The binder covers a largely helical surface on DNA polymerase III subunit delta from Paenibacillaceae, where exposed leucines, tyrosines and small residues lie among charged side chains. It is a 63-residue minibinder that lays two helices across this face.

Target sequence: MSGRAAKQGRTLDRPAAEELIRRTGTEMGALSAETDKLCLHAGEGGTVTVAAVAELVPAGVEQSVFKLTEEIASLRTDKAIALYHDLLRRREEPIKLAALLVRQFRSMLYVKELGKQGYSPQQMTGQLGMHPYGVKVTAEQAKAFSIERLTALLGGLAELDYEMKTGRVDKTLGLELWLLRTGSGAGMKV

Starting binder: DEEKKEKKENYIKLLKFLLDEFEYPLEGSINSNDEEIIEKDYQIAKFLIKMIPEVFKELHKLN

Predicted structure:
Amino acid sequence: MSGRAAKQGRTLDRPAAEELIRRTGTEMGALSAETDKLCLHAGEGGTVTVAAVAELVPAGVEQSVFKLTEEIASLRTDKAIALYHDLLRRREEPIKLAALLVRQFRSMLYVKELGKQGYSPQQMTGQLGMHPYGVKVTAEQAKAFSIERLTALLGGLAELDYEMKTGRVDKTLGLELWLLRTGSGAGMKV
Amino acid sequence: DEEKKEKKENYIKLLKFLLDEFEYPLEGSINSNDEEIIEKDYQIAKFLIKMIPEVFKELHKLN
Repeated sequence: MSGRAAKQGRTLDRPAAEELIRRTGTEMGALSAETDKLCLHAGEGGTVTVAAVAELVPAGVEQSVFKLTEEIASLRTDKAIALYHDLLRRREEPIKLAALLVRQFRSMLYVKELGKQGYSPQQMTGQLGMHPYGVKVTAEQAKAFSIERLTALLGGLAELDYEMKTGRVDKTLGLELWLLRTGSGAGMKV
Repeated sequence: DEEKKEKKENYIKLLKFLLDEFEYPLEGSINSNDEEIIEKDYQIAKFLIKMIPEVFKELHKLN
């Protein structure tokens, strides 16, 4: 992002880069597209600020999934449920939300282990297709989860996905029940 | 020590493969109403999720 902006004669603040990641997610393609739009707005020699990101970059489903994982980390189940209901009102599909949660938890596992091995965010970029700032944000979030909890959450989401697609559970209710289970004393077992 | 470093790199590559493949079965099922495909993708996901902790165990042995 910062390097891409610099190639276009612009500057991207670190706070702006972090906010862009919160809104767009960590995928390099999506981040590159939003960076290009922000650079056009800033003009040649301009600085892309947090204010510009907030004005021009819509809060996507990726930002909401990021917030969901934060509420899950903190065991704030009531807030996770409220956020999920907001997403349903915006016509987000439960199966797609479950898939995005899988992607986030999967990314946390990878980044968490590589961080332990001493890999820098830059070293991870090519392997993950994830911007270095996205790696940093994901690594920070991952601190709130053990490997055991992340693996259990992924296993529960895989089972939920199967149940939704085979009609064993109502899709909307199924994801809500999964969220509730992440907040219980046995939150490792969804 | 070069052997240990190479072994770590191989397990890290395996971890990335397992994690990438985990998302792929679920994505495939989104685009299909065929229950046989959904079942196969689920069995693959279950296998992958069982292997991930084993790879972490091997990586921790090398630290």

Every structure and binding outcome described here is predicted by computation; none has been measured.

At the start, the binder's first helix runs along target residues including Arg103, Arg106, Tyr110 and Leu114, while its second passes over Thr151, Ala158 and Tyr162. Below, positions up to 63 belong to the binder and higher numbers to the target. Each design is made from, and compared with, the best so far, called the working design.

## Design 1: positions 30 and 31

Ile30→Met/Asn31→Tyr alters the loop between the binder's helices, where Ile30 rests against the target's Ile95 and Asn31 has no lasting contact. Predicted binding is about the same, so the starting sequence stays. Met30 only grazes Lys165 and Tyr31 finds no steady partner, suggesting that the added bulk goes unused. Elsewhere, Lys8 loses its hydrogen bond to Gln117.

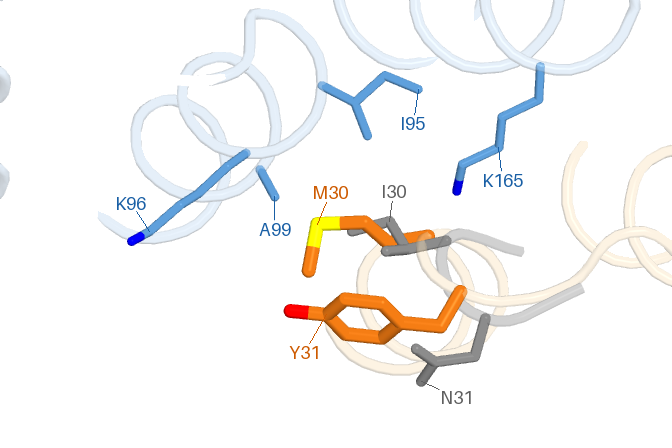
Ile30→Met/Asn31→Tyr, with old side chains in gray, new ones in orange, and target residues Ile95, Lys96, Ala99 and Lys165 in blue. Dashes in these pictures mark polar contacts in a single prediction; the description keeps to bonds found in a majority of the models.

## Design 2: position 30

Ile30→Met now appears alone, again replacing the loop's contact with Ile95. Computed binding hardly moves, and the mutation is left behind. The flexible methionine reaches Ile95, Ala99 and Lys165, so touching more residues need not improve a prediction.

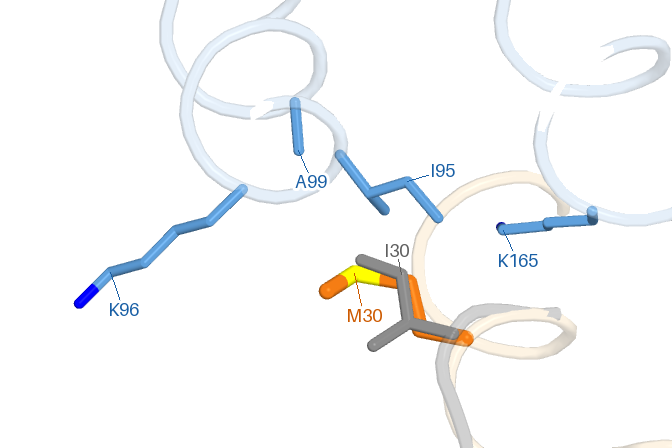
Ile30→Met near the target's Ile95, Ala99 and Lys165.

## Design 3: position 8

Lys8→Arg exchanges one positive side chain for another in the first helix, where lysine hydrogen-bonds to Gln117. Predicted affinity is essentially unchanged, and lysine stays. Arginine merely brushes Gln117, which implies that the bond contributes little.

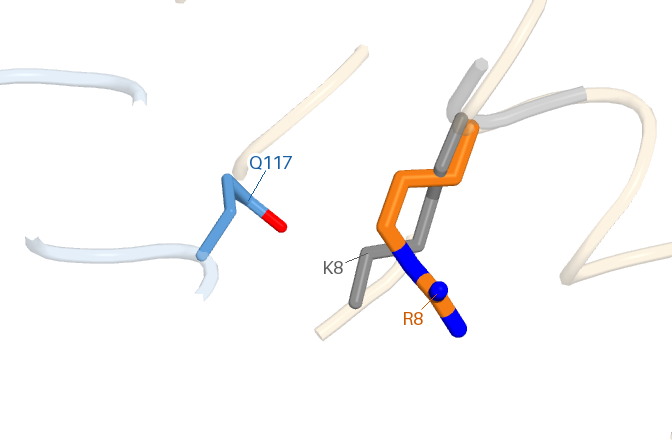
Lys8→Arg beside the target's Gln117.

## Design 4: positions 35 and 39

Glu35→Met/Glu39→Asp changes the second helix. Glu35 skims Thr166, while Glu39 both leans on Tyr162 and hydrogen-bonds to it. Computed binding holds level, so neither mutation is kept. Met35 settles against Thr166, and the shorter Asp39 keeps the hydrogen bond without the packing. A small gain and loss may cancel.

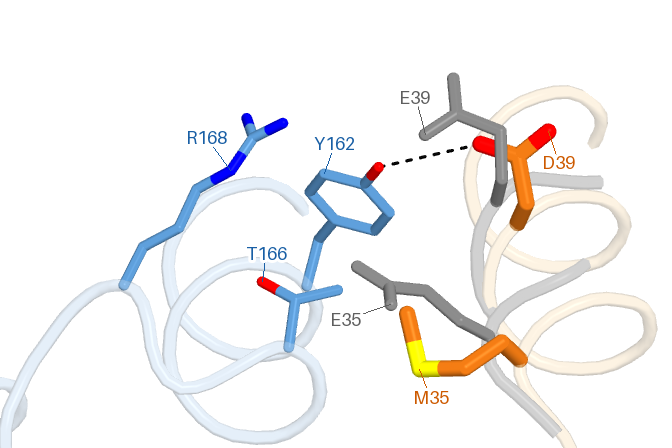
Glu35→Met/Glu39→Asp with the target's Tyr162, Thr166 and Arg168.

## Design 5: positions 25, 27, 49 and 56

Pro25→Ala/Glu27→Gln/Ile49→Phe/Phe56→Leu spans both helices. Pro25 and Glu27 have no steady target partners, Ile49 lies over Thr151, Leu154 and Gly155, and Phe56 meets Leu109, Glu113 and Ile147. Predicted affinity rises, and this becomes the working design.

Phe49 covers the same residues as isoleucine did, Leu56 retains only Glu113, Gln27 grazes Arg103, and Ala25 stays off the target. Elsewhere, Glu23 gains contact with Val102, and Ser29 trades packing against Lys165 for a hydrogen bond. A ring may better fill the space over Gly155, which has no side chain, and alanine generally suits a helix better than proline. No single mutation can be credited, however.

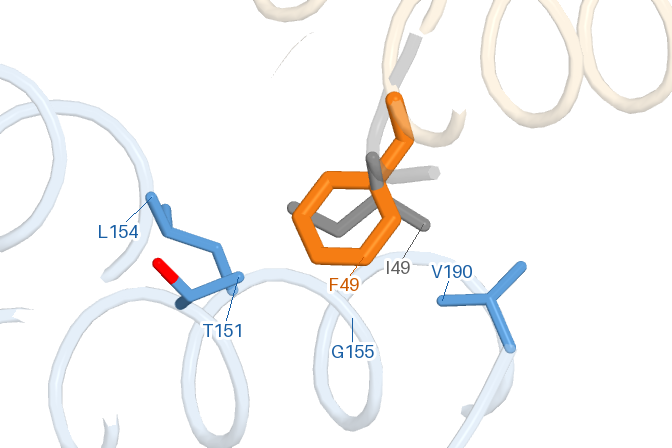
Ile49→Phe with the target's Thr151, Leu154, Gly155 and Val190.

## Design 6: positions 35 and 56

Glu35→Gln/Leu56→Ala removes a charge lightly touching Thr166 and Arg168 and shortens the side chain resting on Glu113. Predicted binding is weaker, and both mutations are dropped. Gln35 just reaches Thr166 and Ala56 scarcely meets Glu113, although Ser29 regains its packing against Lys165. Lost bulk at 56, lost attraction to Arg168, or both could be responsible.

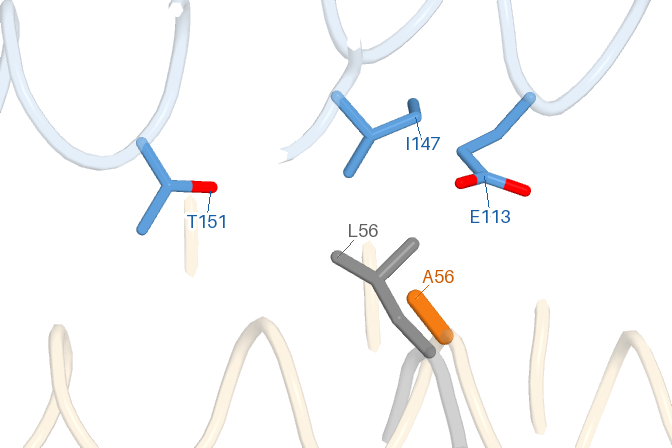
Leu56→Ala near the target's Glu113, Ile147 and Thr151.

## Design 7: position 22

Phe22→Tyr adds a hydroxyl to a first-helix ring that sits against Leu154 and Ala158. The mutation is predicted to destabilize the complex, so phenylalanine remains. Tyr22 keeps both contacts, adds Val102 and hydrogen-bonds to the backbone of Leu154. These contacts alone do not explain the loss; perhaps stripping water from the hydroxyl in this nonpolar spot costs more than the bond repays.

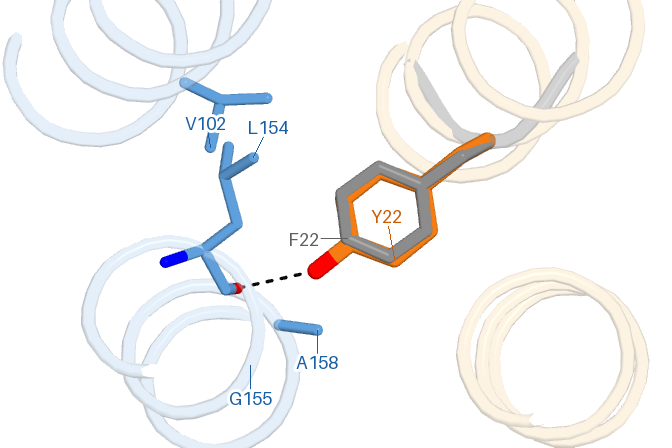
Phe22→Tyr among the target's Val102, Leu154, Gly155 and Ala158.

## Design 8: position 12

Ile12→Val trims a first-helix side chain that touches Leu114, Gln117 and Tyr119. There is no clear change in predicted affinity, and the working design stands. Valine keeps Leu114 and Tyr119 and exchanges Gln117 for Tyr110, while the binder's Lys8, Leu59 and Asn63 rearrange their contacts around Gln117. Either branched side chain seems to fit.

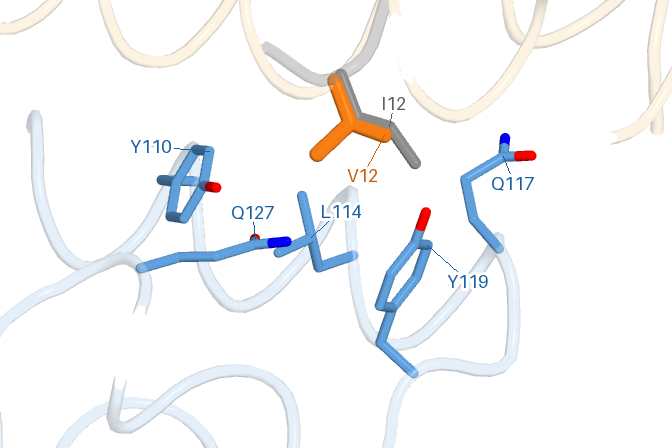
Ile12→Val with the target's Tyr110, Leu114, Gln117 and Tyr119.

## Design 9: positions 19 and 42

Leu19→Tyr/Tyr42→Arg changes a contact in each helix. Leu19 nestles among Arg106, Leu109 and Tyr110, and Tyr42 lies across Ala158, Glu159 and Tyr162. Computed binding goes down sharply, and the pair is discarded. The binder can no longer be placed reliably, so its new contacts are unknown. Tyrosine may crowd the leucine's site, or arginine may be a poor substitute for a ring.

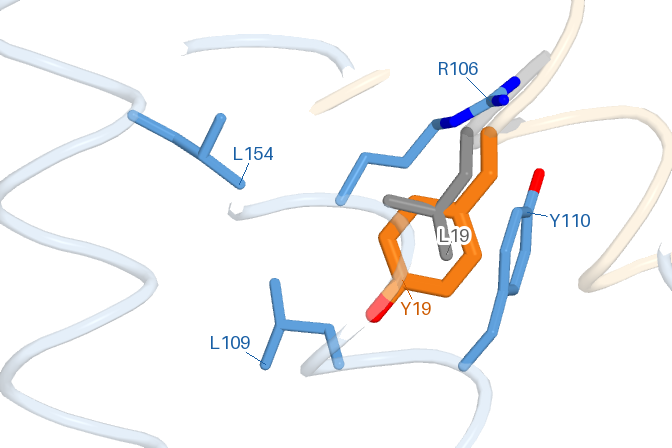
Leu19→Tyr with the target's Arg106, Leu109, Tyr110 and Leu154.

## Design 10: position 42

Tyr42→His puts a smaller ring in place of the one covering Ala158, Glu159 and Tyr162. Predicted binding remains much the same, and tyrosine is retained. Histidine loses Ala158 but holds the other two, so the full tyrosine side chain appears dispensable.

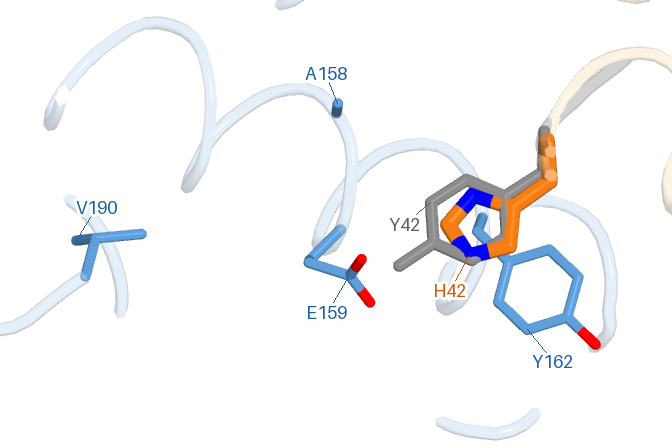
Tyr42→His beside the target's Ala158, Glu159 and Tyr162.

## Design 11: positions 9 and 19

Glu9→Arg/Leu19→Met reverses a first-helix charge at the fringe of Tyr119 and replaces the leucine held by Arg106, Leu109 and Tyr110. Predicted affinity falls, so neither is carried forward. Arg9 remains a marginal contact, while Met19 loses Tyr110. That lost packing is a plausible cause, though the charge reversal cannot be excluded.

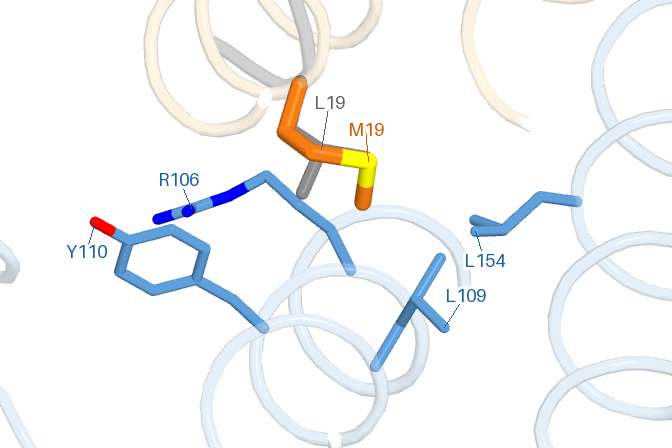
Leu19→Met near the target's Arg106, Leu109 and Tyr110.

## Design 12: position 46

Lys46→Val replaces a second-helix lysine that has no lasting contact with the target. Computed binding goes up, and Val46 joins the working design. It rests against Val190, the last residue of the target chain shown. The benefit probably comes from turning a flexible, charged position into a compact hydrophobic contact.

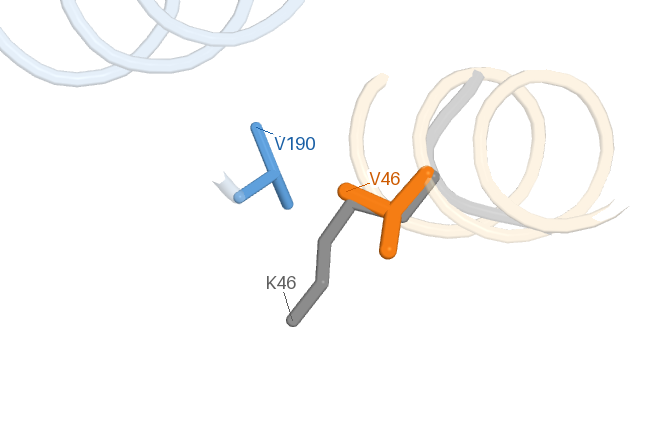
Lys46→Val beside the target's Val190.

## Design 13: positions 12 and 53

Ile12→Val/Pro53→Met again trims the residue touching Leu114, Gln117 and Tyr119, and replaces a second-helix proline that hardly reaches Thr151. The pair is predicted to stabilize the complex, and both enter the working design.

Met53 packs against Thr151, and Val12 meets Tyr110, Leu114 and Tyr119. The binder's Lys16 and Leu59 also gain contacts with Leu128 and Gln117, respectively. Since Val12 alone made little difference in an earlier background, Met53 is the likelier contributor, perhaps through added packing and a more regular helix.

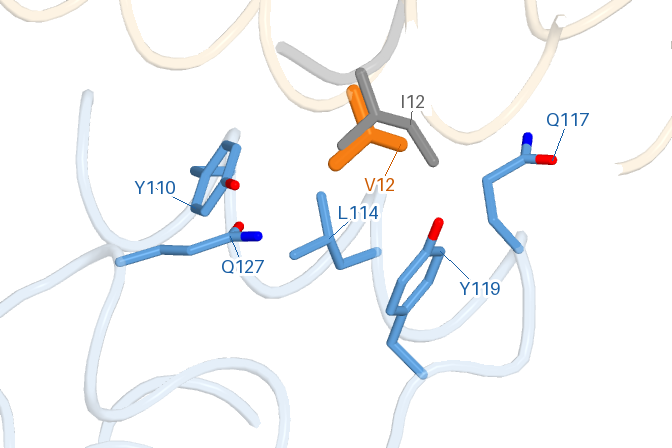
Ile12→Val among the target's Tyr110, Leu114, Gln117 and Tyr119.

## Design 14: positions 9, 19, 35 and 49

Glu9→Tyr/Leu19→Tyr/Glu35→Gly/Phe49→Ser affects widely separated sites. In the working design, Glu9 grazes Tyr119, Leu19 meets Arg106 and Tyr110, and Phe49 covers Thr151, Leu154 and Gly155. Glu35 now rests on Thr166 and forms a salt bridge with Arg168.

Predicted binding is far weaker, and the set is rejected. No dependable arrangement of the complex emerges. Tyr19 again accompanies a large loss, but removing the Phe49 ring or putting glycine in a helix could also be costly.

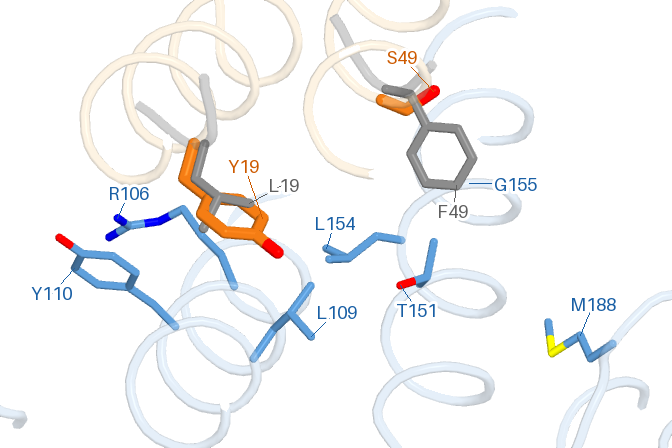
Leu19→Tyr/Phe49→Ser with the target's Arg106, Tyr110, Thr151, Leu154 and Gly155.

## Design 15: positions 12, 19, 38 and 39

Val12→Leu/Leu19→Ser/Ile38→Tyr/Glu39→Trp enlarges three side chains and shrinks one. Val12 touches Tyr110, Leu114 and Tyr119, and Leu19 meets Arg106 and Tyr110. Ile38 lies against Tyr162 and Lys165, and Glu39 hydrogen-bonds to Tyr162. Predicted affinity falls steeply, leaving the working design in place.

Leu12 stays in its patch and Tyr38 adds Thr166, but Ser19 loses Tyr110, Trp39 loses the hydrogen bond, and Leu59 leaves Gln117. Extra bulk elsewhere may fail to offset a small polar residue at 19, though the effects cannot be separated.

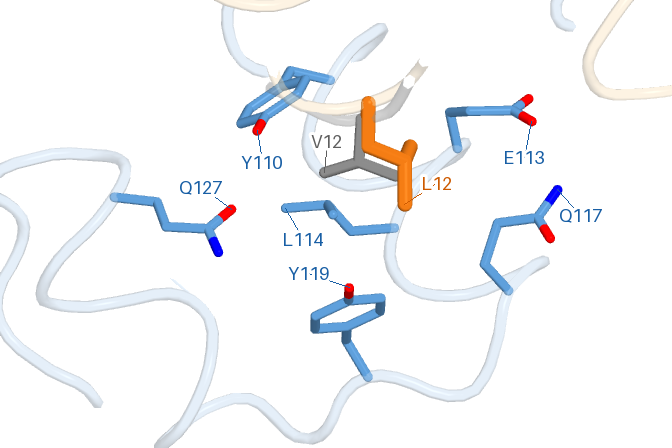
Val12→Leu near the target's Tyr110, Leu114, Gln117 and Tyr119.

## Design 16: positions 15, 20, 50 and 56

Leu15→Ala/Asp20→Ile/Lys50→Glu/Leu56→Phe alters both helices. Leu15 rests on Tyr110 and Glu113, Asp20 forms a salt bridge with Arg106, Lys50 has no steady partner, and Leu56 touches Leu109 and Glu113. Computed binding goes down by a wide margin, and none is kept.

Ala15 loses its hold on the target, Ile20 gives up the salt bridge and touches Leu128, and Glu23 slips from Val102. Glu50 stays unengaged, while Phe56 keeps leucine's partners. The losses at 15 and 20 are plausible causes, but neither is tested alone.

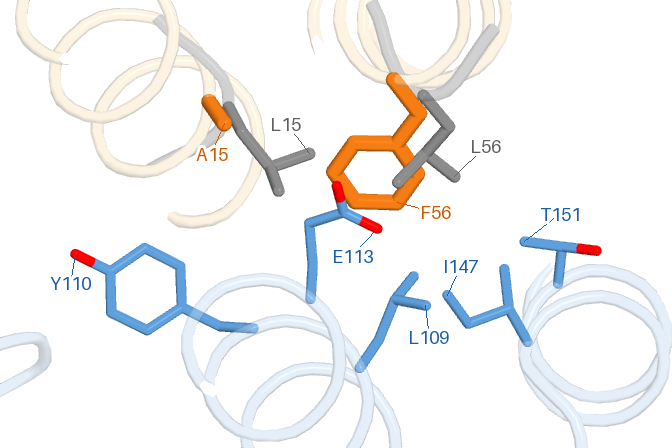
Leu15→Ala/Leu56→Phe with the target's Leu109, Tyr110 and Glu113.

## What the target favors

The best overall is design 13, whose predicted binding is far stronger than the starting binder's. It carries Ile12→Val/Pro25→Ala/Glu27→Gln/Lys46→Val/Ile49→Phe/Pro53→Met/Phe56→Leu.

Final binder: DEEKKEKKENYVKLLKFLLDEFEYALQGSINSNDEEIIEKDYQIAVFLFKMIMEVLKELHKLN

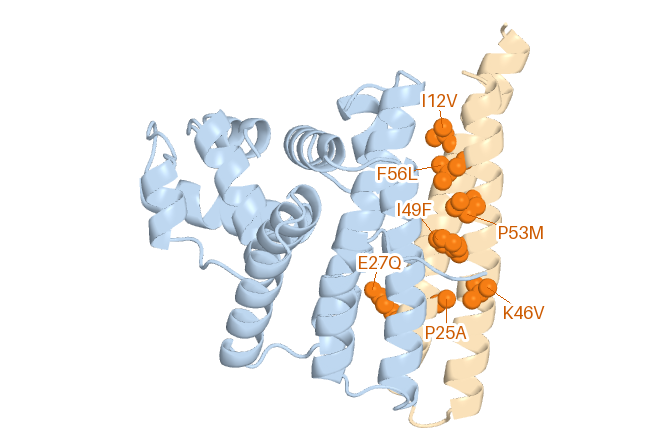
The final complex, with the target in pale blue, the binder in pale orange, and side chains that differ from the start as orange spheres.

On the first helix, the predictions favor valine or isoleucine at 12, leucines at 15 and 19 against the target's Tyr110, and phenylalanine at 22 over Leu154 and Ala158. The acidic Asp20 and Glu23 complement the patch formed by Arg103 and Arg106. On the second helix, they favor valine at 46 and, as parts of combinations, phenylalanine at 49, methionine at 53 and leucine at 56. Ile38, Glu39 and a tyrosine or histidine at 42 cover Tyr162, while Glu35 pairs with Arg168.

The predictions argue against a hydroxyl on the ring at 22. Less directly, because these mutations came in groups, they also disfavor replacing Leu19, placing very small residues at 15, 49 or 56, and removing the acids at 20 and 35.